Designing a minibinder for a GTPase-associated protein 1 domain

How does a small protein cover a greasy surface that has charges scattered through it? The site on this target, a GTPase-associated protein 1 N-terminal domain-containing protein from Planctomycetota, mixes leucines, prolines and a tryptophan with arginines and aspartates. A binder must bury the former without stranding the latter. All structures and changes in binding described here are computed, not measured.

The target sequence: MQVEQISYGSLKRRRMKGYQIIGKSPGVDATASSEFCKWAPSHNSLEVDSDGVAQDAWGLSFFPLSDYFYAVARSVHGGPEYSGRGGLAVVTTALVMSRKQLVAYEFHAVDAARTALALGNLILQIDRDETLPTVTLTRRPLSLQPPTSDFTDSKPPRLPGHAVNWIARETVSLLRDNRKIMIVGKCDPLPILTLMLDQLTPTERSETSFACGLKPSSRRDFRVQITQDPMTPKLQKELDRSGIAPIDVARVLVETK

The starting 63-residue minibinder: MEEVIIDSRRLKGKNESSKVKAEKYKKILESQPGIKAKIIKEDDDEVEMILKGSDIKVIIKEI

The predicted pose of the binder on its target:
């Protein structure tokens, strides 16, 4: 099936400055483009693993653009920020999927992102053209191994399976209690998100915006966020003020032993 | 077995061979938990890889 796409980032064109839409396919209307800009991350917004390299950092997010369109977005570092501000520019490429297209994927945005990557999508970089082609997805998700099955001795999981399961179940419980959640602490985000989505109905998934690999935001209306930074008193106060329910990974590890 | 064909011209790497582009792509895929790829055939024009445990073959070539 043909899927629209959009790209957002910092532009090196002489007539345009700052973060903006840098490319989109023809079926992405002005309303969807404007809404995408409100959700997309800007300069210095990717989390870098303390053991990792900034160039390897990536984020994944899912959010509504309208009653009918949704974004499945992957964010990466693109290169030095052109304004001389320092650090690396952030480039976000997203599938713009209709409700009908997401019904074929049961609104499982992690499966949609992983399928898109396996099909060579969400990785294209543009250097000057603002018109992007549509991309081809399979009508159903590819049969990929689940994120929970791929750990080895050389790449062990950051959390034991019972902690991942507990975090996913607690997140689902809080979502059903109409809460926004921030999972705080070092973890593997995709196993958690996959187990969370697996427990939700497709309707509940359609209402569950999420982000991982991005620095925390109280301004973007994500229902679930995952940050690798440890819990601090400052973050706790900010979450309390914002009405966001914390799940402190360090506390979970102590209490679920 | 499912087959996926990727036009190598769509992959990042101006003036790079399909082999170099495929190695970069493999690194991106394997950054996702539950995706492992093994190159089973490669030359300058075409790379084939299997997504292990998923019965999927990815073919990277110029279309």
């Amino acid at each position: 099936m043909q899927v629209e796409q959009i790209s957002y980032g910092s532009l090196k064109r002489r007539r345009m400055k700052g973060y903006q839409i840098i490319g989109k396919s023809p079926g992405v209307d002005a309303t969807a483009s404007s809404e995408f800009c409100k959700w997309a991350p800007s300069h210095n917004s990717l989390e870098v693993d303390s053991d990792g390299v900034a160039q390897d950092a990536w984020g994944l997010s899912f959010f509504p653009l309208s009653d009918y369109f949704y974004a499945v977005a992957r964010s990466v570092h693109g290169g030095p920020e052109y304004s001389g501000r320092g650090g690396l520019a952030v480039v976000t490429t997203a599938l713009v999927m209709s409700r009908k297209q997401l019904v074929a994927y049961e609104f499982h945005a992690v499966d949609a992102a992983r399928t898109a990557l396996a099909l060579g999508n969400l990785i294209l970089q543009i250097d000057r053209d603002e018109t992007l082609p549509t991309v081809t997805l399979t009508r159903r998700p590819l049969s990929l191994q689940p994120p929970t099955s791929d750990f080895t001795d050389s790449k062990p999981p950051r959390l034991p399976g019972h902690a991942v399961n507990w975090i996913a179940r607690e997140t689902v419980s809080l979502l059903r209690d109409n809460r926004k959640i921030m999972i705080v602490g070092k973890c593997d985000p995709l196993p958690i998100l996959t187990l969370m989505l697996d427990q939700l109905t497709p309707t509940e998934r359609s209402e569950t915006s999420f982000a991982c690999g991005l620095k925390p935001s109280s301004r973007r209306d994500f229902r679930v966020q995952i940050t690798q930074d440890p819990m601090t008193p400052k973050l706790q106060k900010e979450l309390d003020r914002s009405g966001i329910a914390p799940i402190d990974v360090a506390r979970v590890l102590v209490e679920t032993k | 077995m499912e087959e996926v064909i990727i036009d190598s011209r769509r992959l990042k790497g101006k003036n790079e061979s399909s082999k170099v582009k495929a190695e970069k792509y493999k690194k991106i895929l394997e950054s996702q938990p539950g995706i492992k790829a093994k190159i089973i055939k490669e030359d300058d024009d075409e790379v084939e890889m299997i997504l292990k445990g998923s019965d999927i073959k990815v073919i990277i070539k110029e279309i």

The binder's first helix lies against the target's Trp58, Arg114 and Leu117, while its first strand reaches the target's Leu119 and Gly120. Every change below is to the binder, and each trial is compared with the current lead, initially this starting design.

What does Lys27→Phe/Ile28→Arg/Gly34→Ala/Lys36→Ile do to the helix and the following loop? It is predicted to impair binding severely, and no reliable pose emerges. The two lysines had formed salt bridges with the target's Asp56 and Asp150, Ile28 had met its Ile123, and Gly34 had hydrogen-bonded to Asp150. Removing both charge pairs may hurt, but no single change can be blamed.

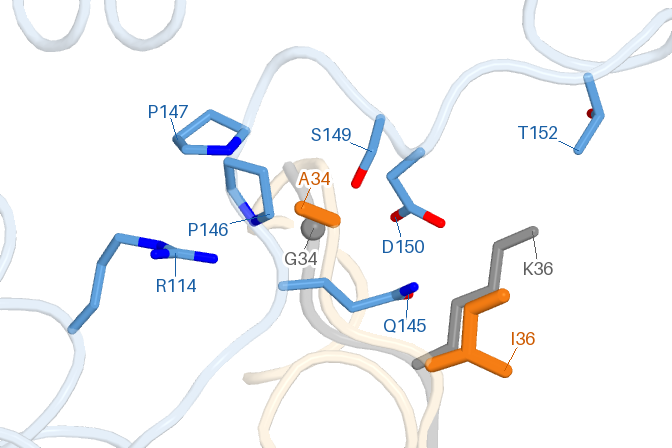
Gly34→Ala/Lys36→Ile on the earlier pose near the target's Pro147 and Asp150, with old side chains gray, new ones orange and target residues blue. Here and below, any dashes link polar atoms that lie close in one sampled model; the description keeps to bonds found in a majority of the models.

How does Val4→Ile/Lys27→Arg/Gln32→Met/Pro33→Met fare? The modelled interface improves, making this the current lead. In the helix, Met32 keeps the target's Trp58 and Leu117 and adds Leu60 and Arg74. Met33 trades the target's Pro147 and Leu190 for Leu60, Ala113 and Leu117, retaining a backbone hydrogen bond to Arg114. Ile4 still meets the target's Leu119, while Arg27 loses the salt bridge. Flexible nonpolar side chains plausibly fill this patch better.

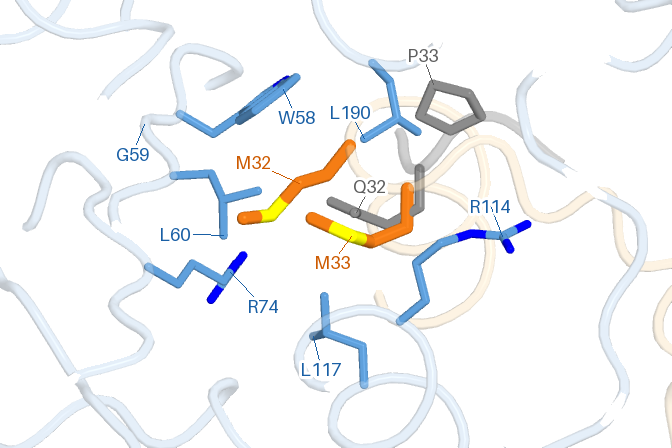
Pro33→Met/Gln32→Met near the target's Trp58, Leu60 and Leu117, with the old binder laid onto the new pose.

What happens when Tyr25→Phe removes a hydroxyl from the helix? Predicted binding is essentially unchanged, and the lead stays. The hydrogen bond to the backbone of the target's Ala118 goes, but the ring settles against Leu117, Ala118, Gly120 and Ile123, perhaps compensating.

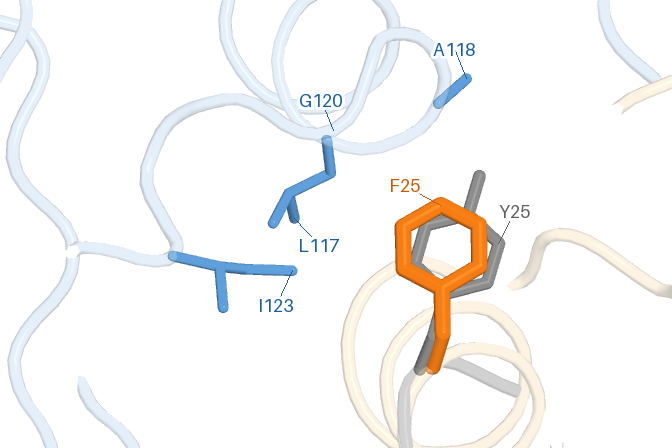
Tyr25→Phe beside the target's Leu117, Ala118, Gly120 and Ile123.

And Met33→Leu, which puts a branched side chain in the helix? It is expected to enhance affinity, and joins the current lead. Leucine keeps the target's Arg114 and Leu117 but gives up Leu60, Ala113 and the backbone hydrogen bond. These contacts don't explain the gain, though leucine generally has less flexibility to lose on binding.

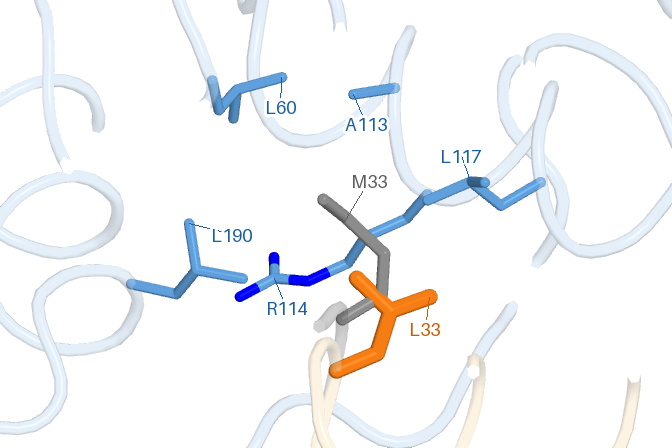
Met33→Leu among the target's Leu60, Arg114 and Leu117.

What comes of Lys12→Glu/Leu29→Arg/Ser54→Asp/Ile56→Leu? The complex is predicted to be strongly destabilized, with no dependable pose. Lys12 had touched the target's Gln125, Ser54 had bonded to the Gln145 backbone, and Ile56 had only grazed Leu142 through Leu144. One suspect is the charge at helix position 29, where leucine had rested against the target's Leu117.

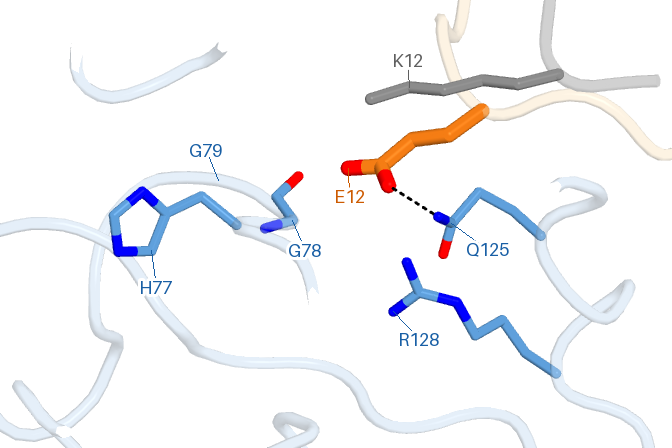
Lys12→Glu near the target's His77, Gln125 and Arg128.

Where does Arg10→Ile/Lys14→Arg/Leu29→Gln/Gly34→Gln lead? To a large predicted loss of binding, again without a trustworthy pose. Loop residues Lys14 and Gly34 had hardly engaged the target, but Arg10 had hydrogen-bonded to its Asn121. A polar residue once more replaces Leu29, suggesting, without isolating, a need for nonpolar contact with the target's Leu117.

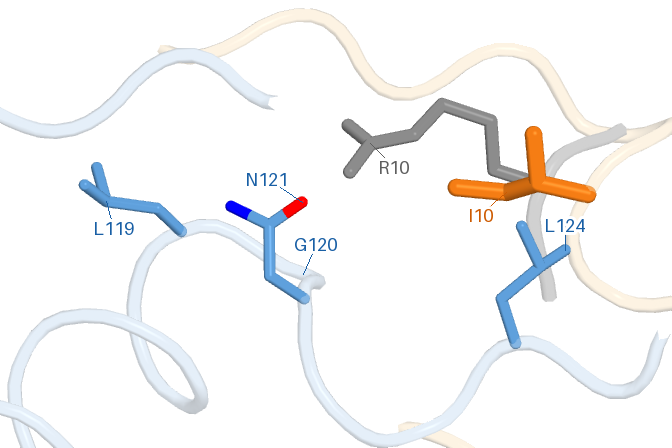
Arg10→Ile near the target's Gly120 and Asn121.

How does Tyr25→Phe behave now that Leu33 is present? This time it is expected to reduce affinity. The bond to the target's Ala118 backbone again disappears, and the ring meets only Ala118 and Ile123. The binder's Leu11 and Ile28 also lose contacts. Phenylalanine may break even only when its packing repays the missing bond.

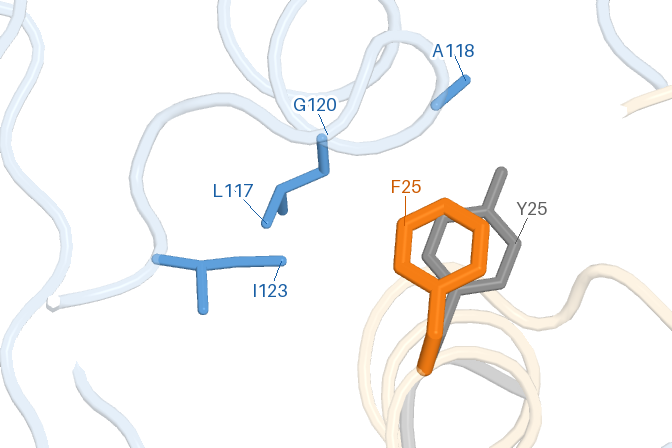
Tyr25→Phe near the target's Ala118 and Ile123.

What about Lys12→Phe/Lys14→Ile/Tyr25→Leu/Met32→Asp? The modelled interface deteriorates sharply. In the loop, Phe12 swaps the target's Gln125 for Ile123, and Ile14 finds no stable partner. Leu25 loses tyrosine's hydrogen bond and only skims the surface. Asp32 bonds to the target's Trp58 and pairs with Arg74 but abandons Leu60 and Leu117, so the new salt bridge apparently cannot offset the combined losses.

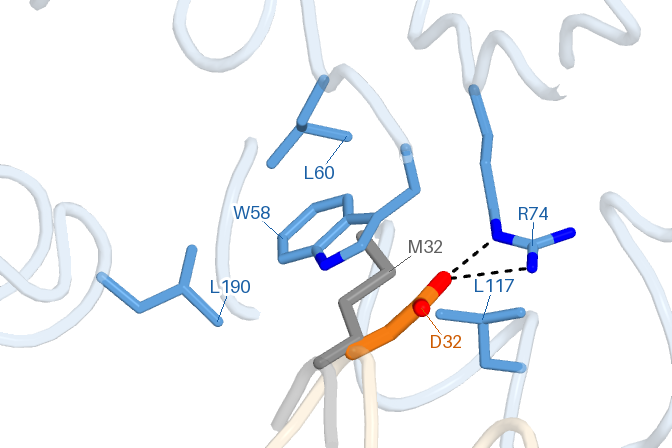
Met32→Asp near the target's Trp58 and Arg74.

What follows from Met32→Gln/Leu33→Met/Gly34→Ile/Lys52→Glu? The set is predicted to improve binding and becomes the current lead, in a shifted pose. Gln32 lies against the target's Trp58 and hydrogen-bonds to Arg74, while Met33 adds Trp58 and regains the backbone bond to Arg114. Where glycine made little contact, Ile34 also bonds to the target's Arg114 and reaches Pro146, Pro147, Leu190 and Pro191. Glu52, in another loop, pairs backbone to backbone with the target's Gln145. The gain probably reflects the whole rearrangement.

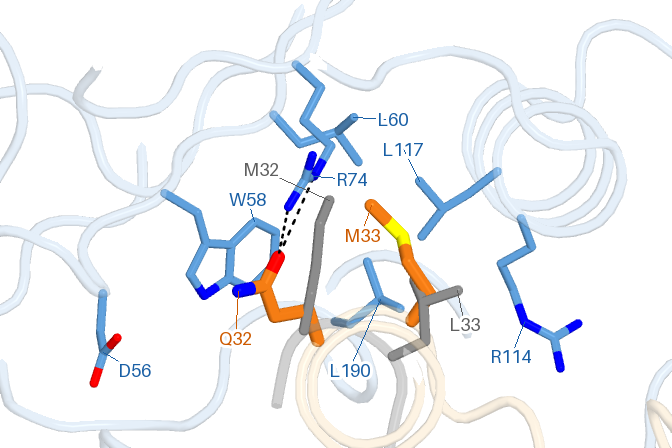
Leu33→Met/Met32→Gln beside the target's Trp58, Arg74 and Arg114.

How does this arrangement respond to Arg10→His/Leu11→Ala/Met33→Leu/Lys36→Leu? Predicted affinity falls steeply, and the pose becomes uncertain. Arg10 had bonded to the target's Gly120 backbone, Leu11 had covered Ile123, and Lys36 had met Gln145 and Pro147. Leu33 helped earlier, so the other changes or the new setting may be responsible.

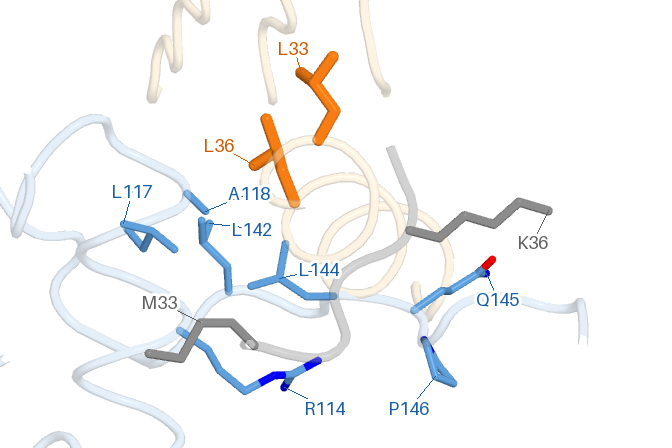
Met33→Leu/Lys36→Leu on the earlier pose, near the target's Arg114, Leu117 and Gln145.

What is the effect of Ile28→Tyr/Met33→Gln/Lys36→Tyr/Gly53→Leu? It is predicted to destabilize the complex greatly, and the pose moves. Tyr28 gains a hydrogen bond to the target's Arg74, and Leu53 meets Gln145. However, Gln33 keeps only its backbone bond, losing the target's Trp58 and Leu117, and Tyr36 has no lasting contact. Lost nonpolar burial is a plausible cause.

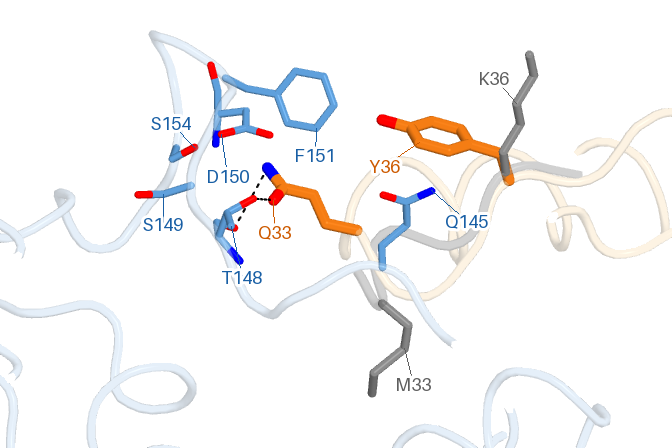
Met33→Gln/Lys36→Tyr with the target's Gln145 and Asp150, the old binder laid onto the new pose.

What if Arg10→Asp/Leu11→Glu/Leu51→Glu/Glu52→Lys redistributes charge? The modelled interface becomes much worse. Asp10 loses the bond to the target's Gly120, Glu11 leaves Ile123 for Leu124 and Asp127, and Lys52 lets go of Gln145. Glu51, on a strand, still meets the target's Ala118, where burying a charge is probably costly.

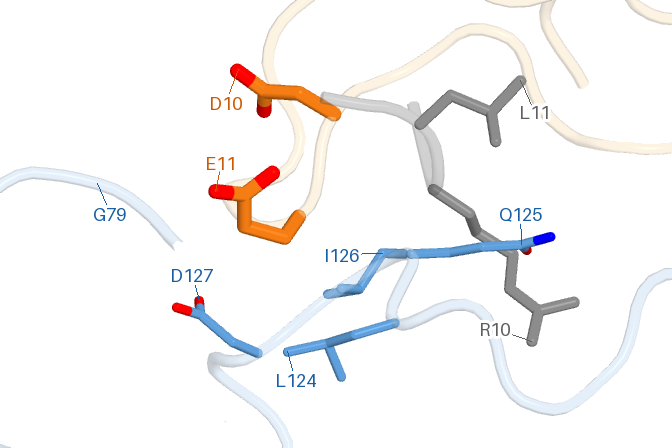
Leu11→Glu/Arg10→Asp near the target's Leu124 through Asp127, with the old binder laid onto the new pose.

How do the aromatic rings in Arg10→Ser/Ser31→Tyr/Met33→Trp/Glu52→Thr play out? The combination is expected to reduce affinity substantially. Trp33 extends to the target's Leu60, Arg74, Ala113 and Leu190, and Tyr31 moves from Ser154 to Lys155 and Pro156. Yet Ser10 and Thr52 lose their predecessors' hydrogen bonds, and Ile34 slips off the target's Pro146 and Leu190. Broader contact at one position need not mean a better overall fit.

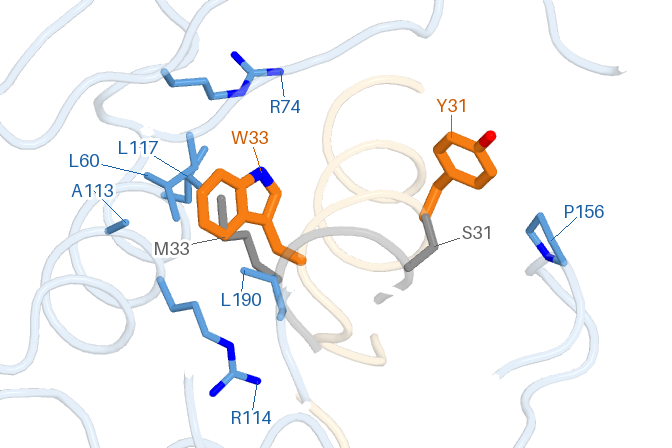
Met33→Trp/Ser31→Tyr near the target's Leu60, Arg114 and Pro156.

What about the loop changes Arg10→Phe/Leu11→Gly/Glu52→Leu/Ser54→Asp? They are predicted to impair binding badly. Phe10 takes over the target's Ile123, Gly11 bonds to the Leu124 backbone, and Asp54 stays bonded to Ser143. The bonds from positions 10 and 52 to the target's Gly120 and Gln145 vanish again, hinting that these anchors matter.

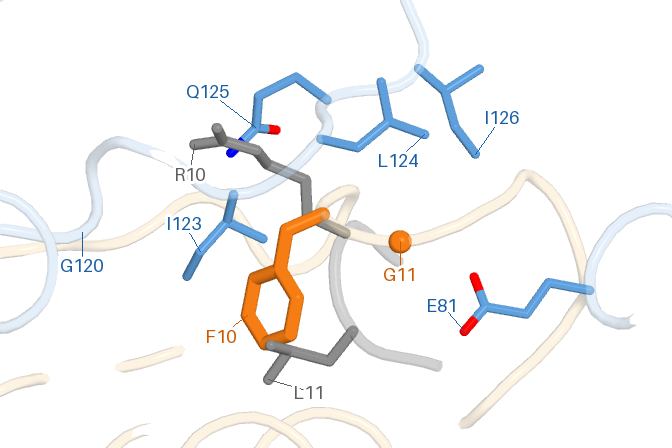
Arg10→Phe/Leu11→Gly near the target's Gly120, Ile123 and Leu124.

Where does Lys12→Phe/Ser31→Glu/Gln32→Asn/Ile34→Gly leave things? The modelled interface is about as good as before, so the lead stands. Phe12 exchanges a bond to the target's His77 backbone for contact with Ile123, Glu31 makes only glancing contact, and Asn32 preserves glutamine's partners. Gly34 loses isoleucine's packing but keeps the backbone bond to the target's Arg114.

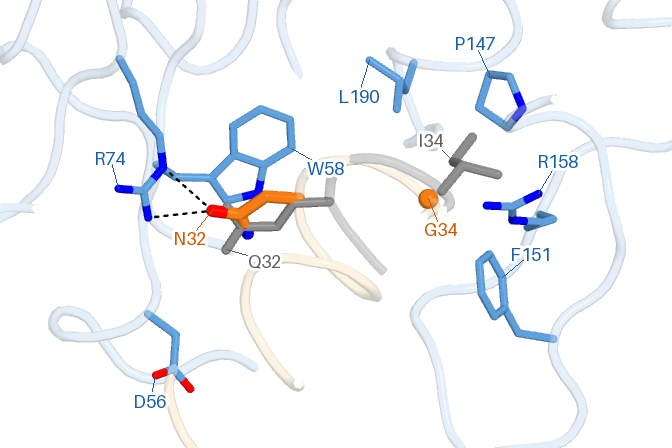
Ile34→Gly/Gln32→Asn near the target's Trp58, Arg74 and Pro147.

And Lys12→Phe/Arg27→Gln/Ile34→Gly/Glu42→Val? Predicted affinity holds roughly level, and the lead is retained. Phe12 and Gly34 behave as before, Gln27 drops the salt bridge that Arg27 had regained with the target's Asp56, and strand position 42 stays out of contact. Either that bridge and the Ile34 side chain contribute little, or Phe12 compensates.

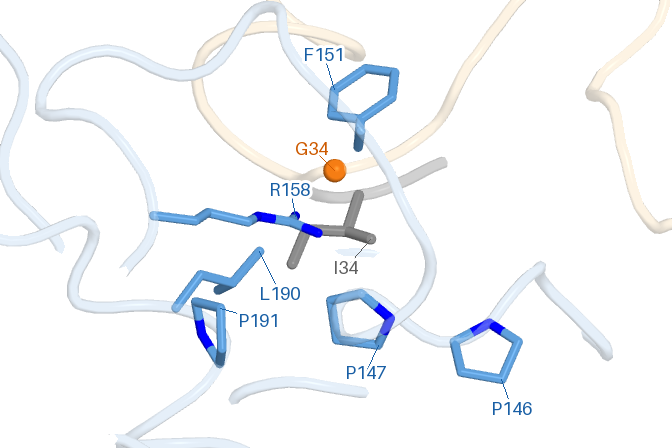
Ile34→Gly near the target's Pro146, Pro147, Leu190 and Pro191.

The best design carries Val4→Ile/Lys27→Arg/Pro33→Met/Gly34→Ile/Lys52→Glu, with Gln32 restored. It has a confident modelled interface and is predicted to bind far better than the start.

Its sequence: MEEIIIDSRRLKGKNESSKVKAEKYKRILESQMIIKAKIIKEDDDEVEMILEGSDIKVIIKEI

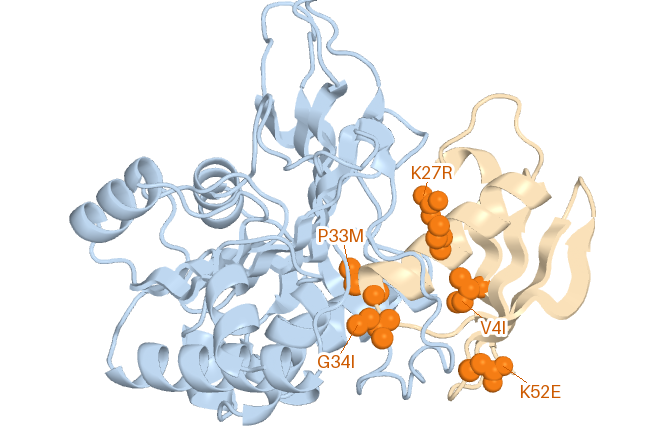
The final complex, with the target pale blue, the binder pale orange and side chains that differ from the start as orange spheres.

The predictions favor a nonpolar core over the target's Trp58, Arg114 and Leu117, with leucine at binder position 29 and methionine or leucine at 33, depending on context. Beside it, position 32 can use a neutral amide to reach the target's Arg74, and tyrosine is the safer choice at 25 for its bond to the target's backbone. Around the edges, the favored design keeps Arg10 and Leu11 by the target's Gly120 and Ile123, and main-chain bonds from 34, 36, 52 and 54 to the target's Arg114, Gln145 and Ser143. Positions 12, 27 and 34 appear more tolerant. Though the evidence comes from combined changes, the predictions argue against polar or charged replacements at 11, 29, 33 and 51, and against giving up Arg10 or Glu52.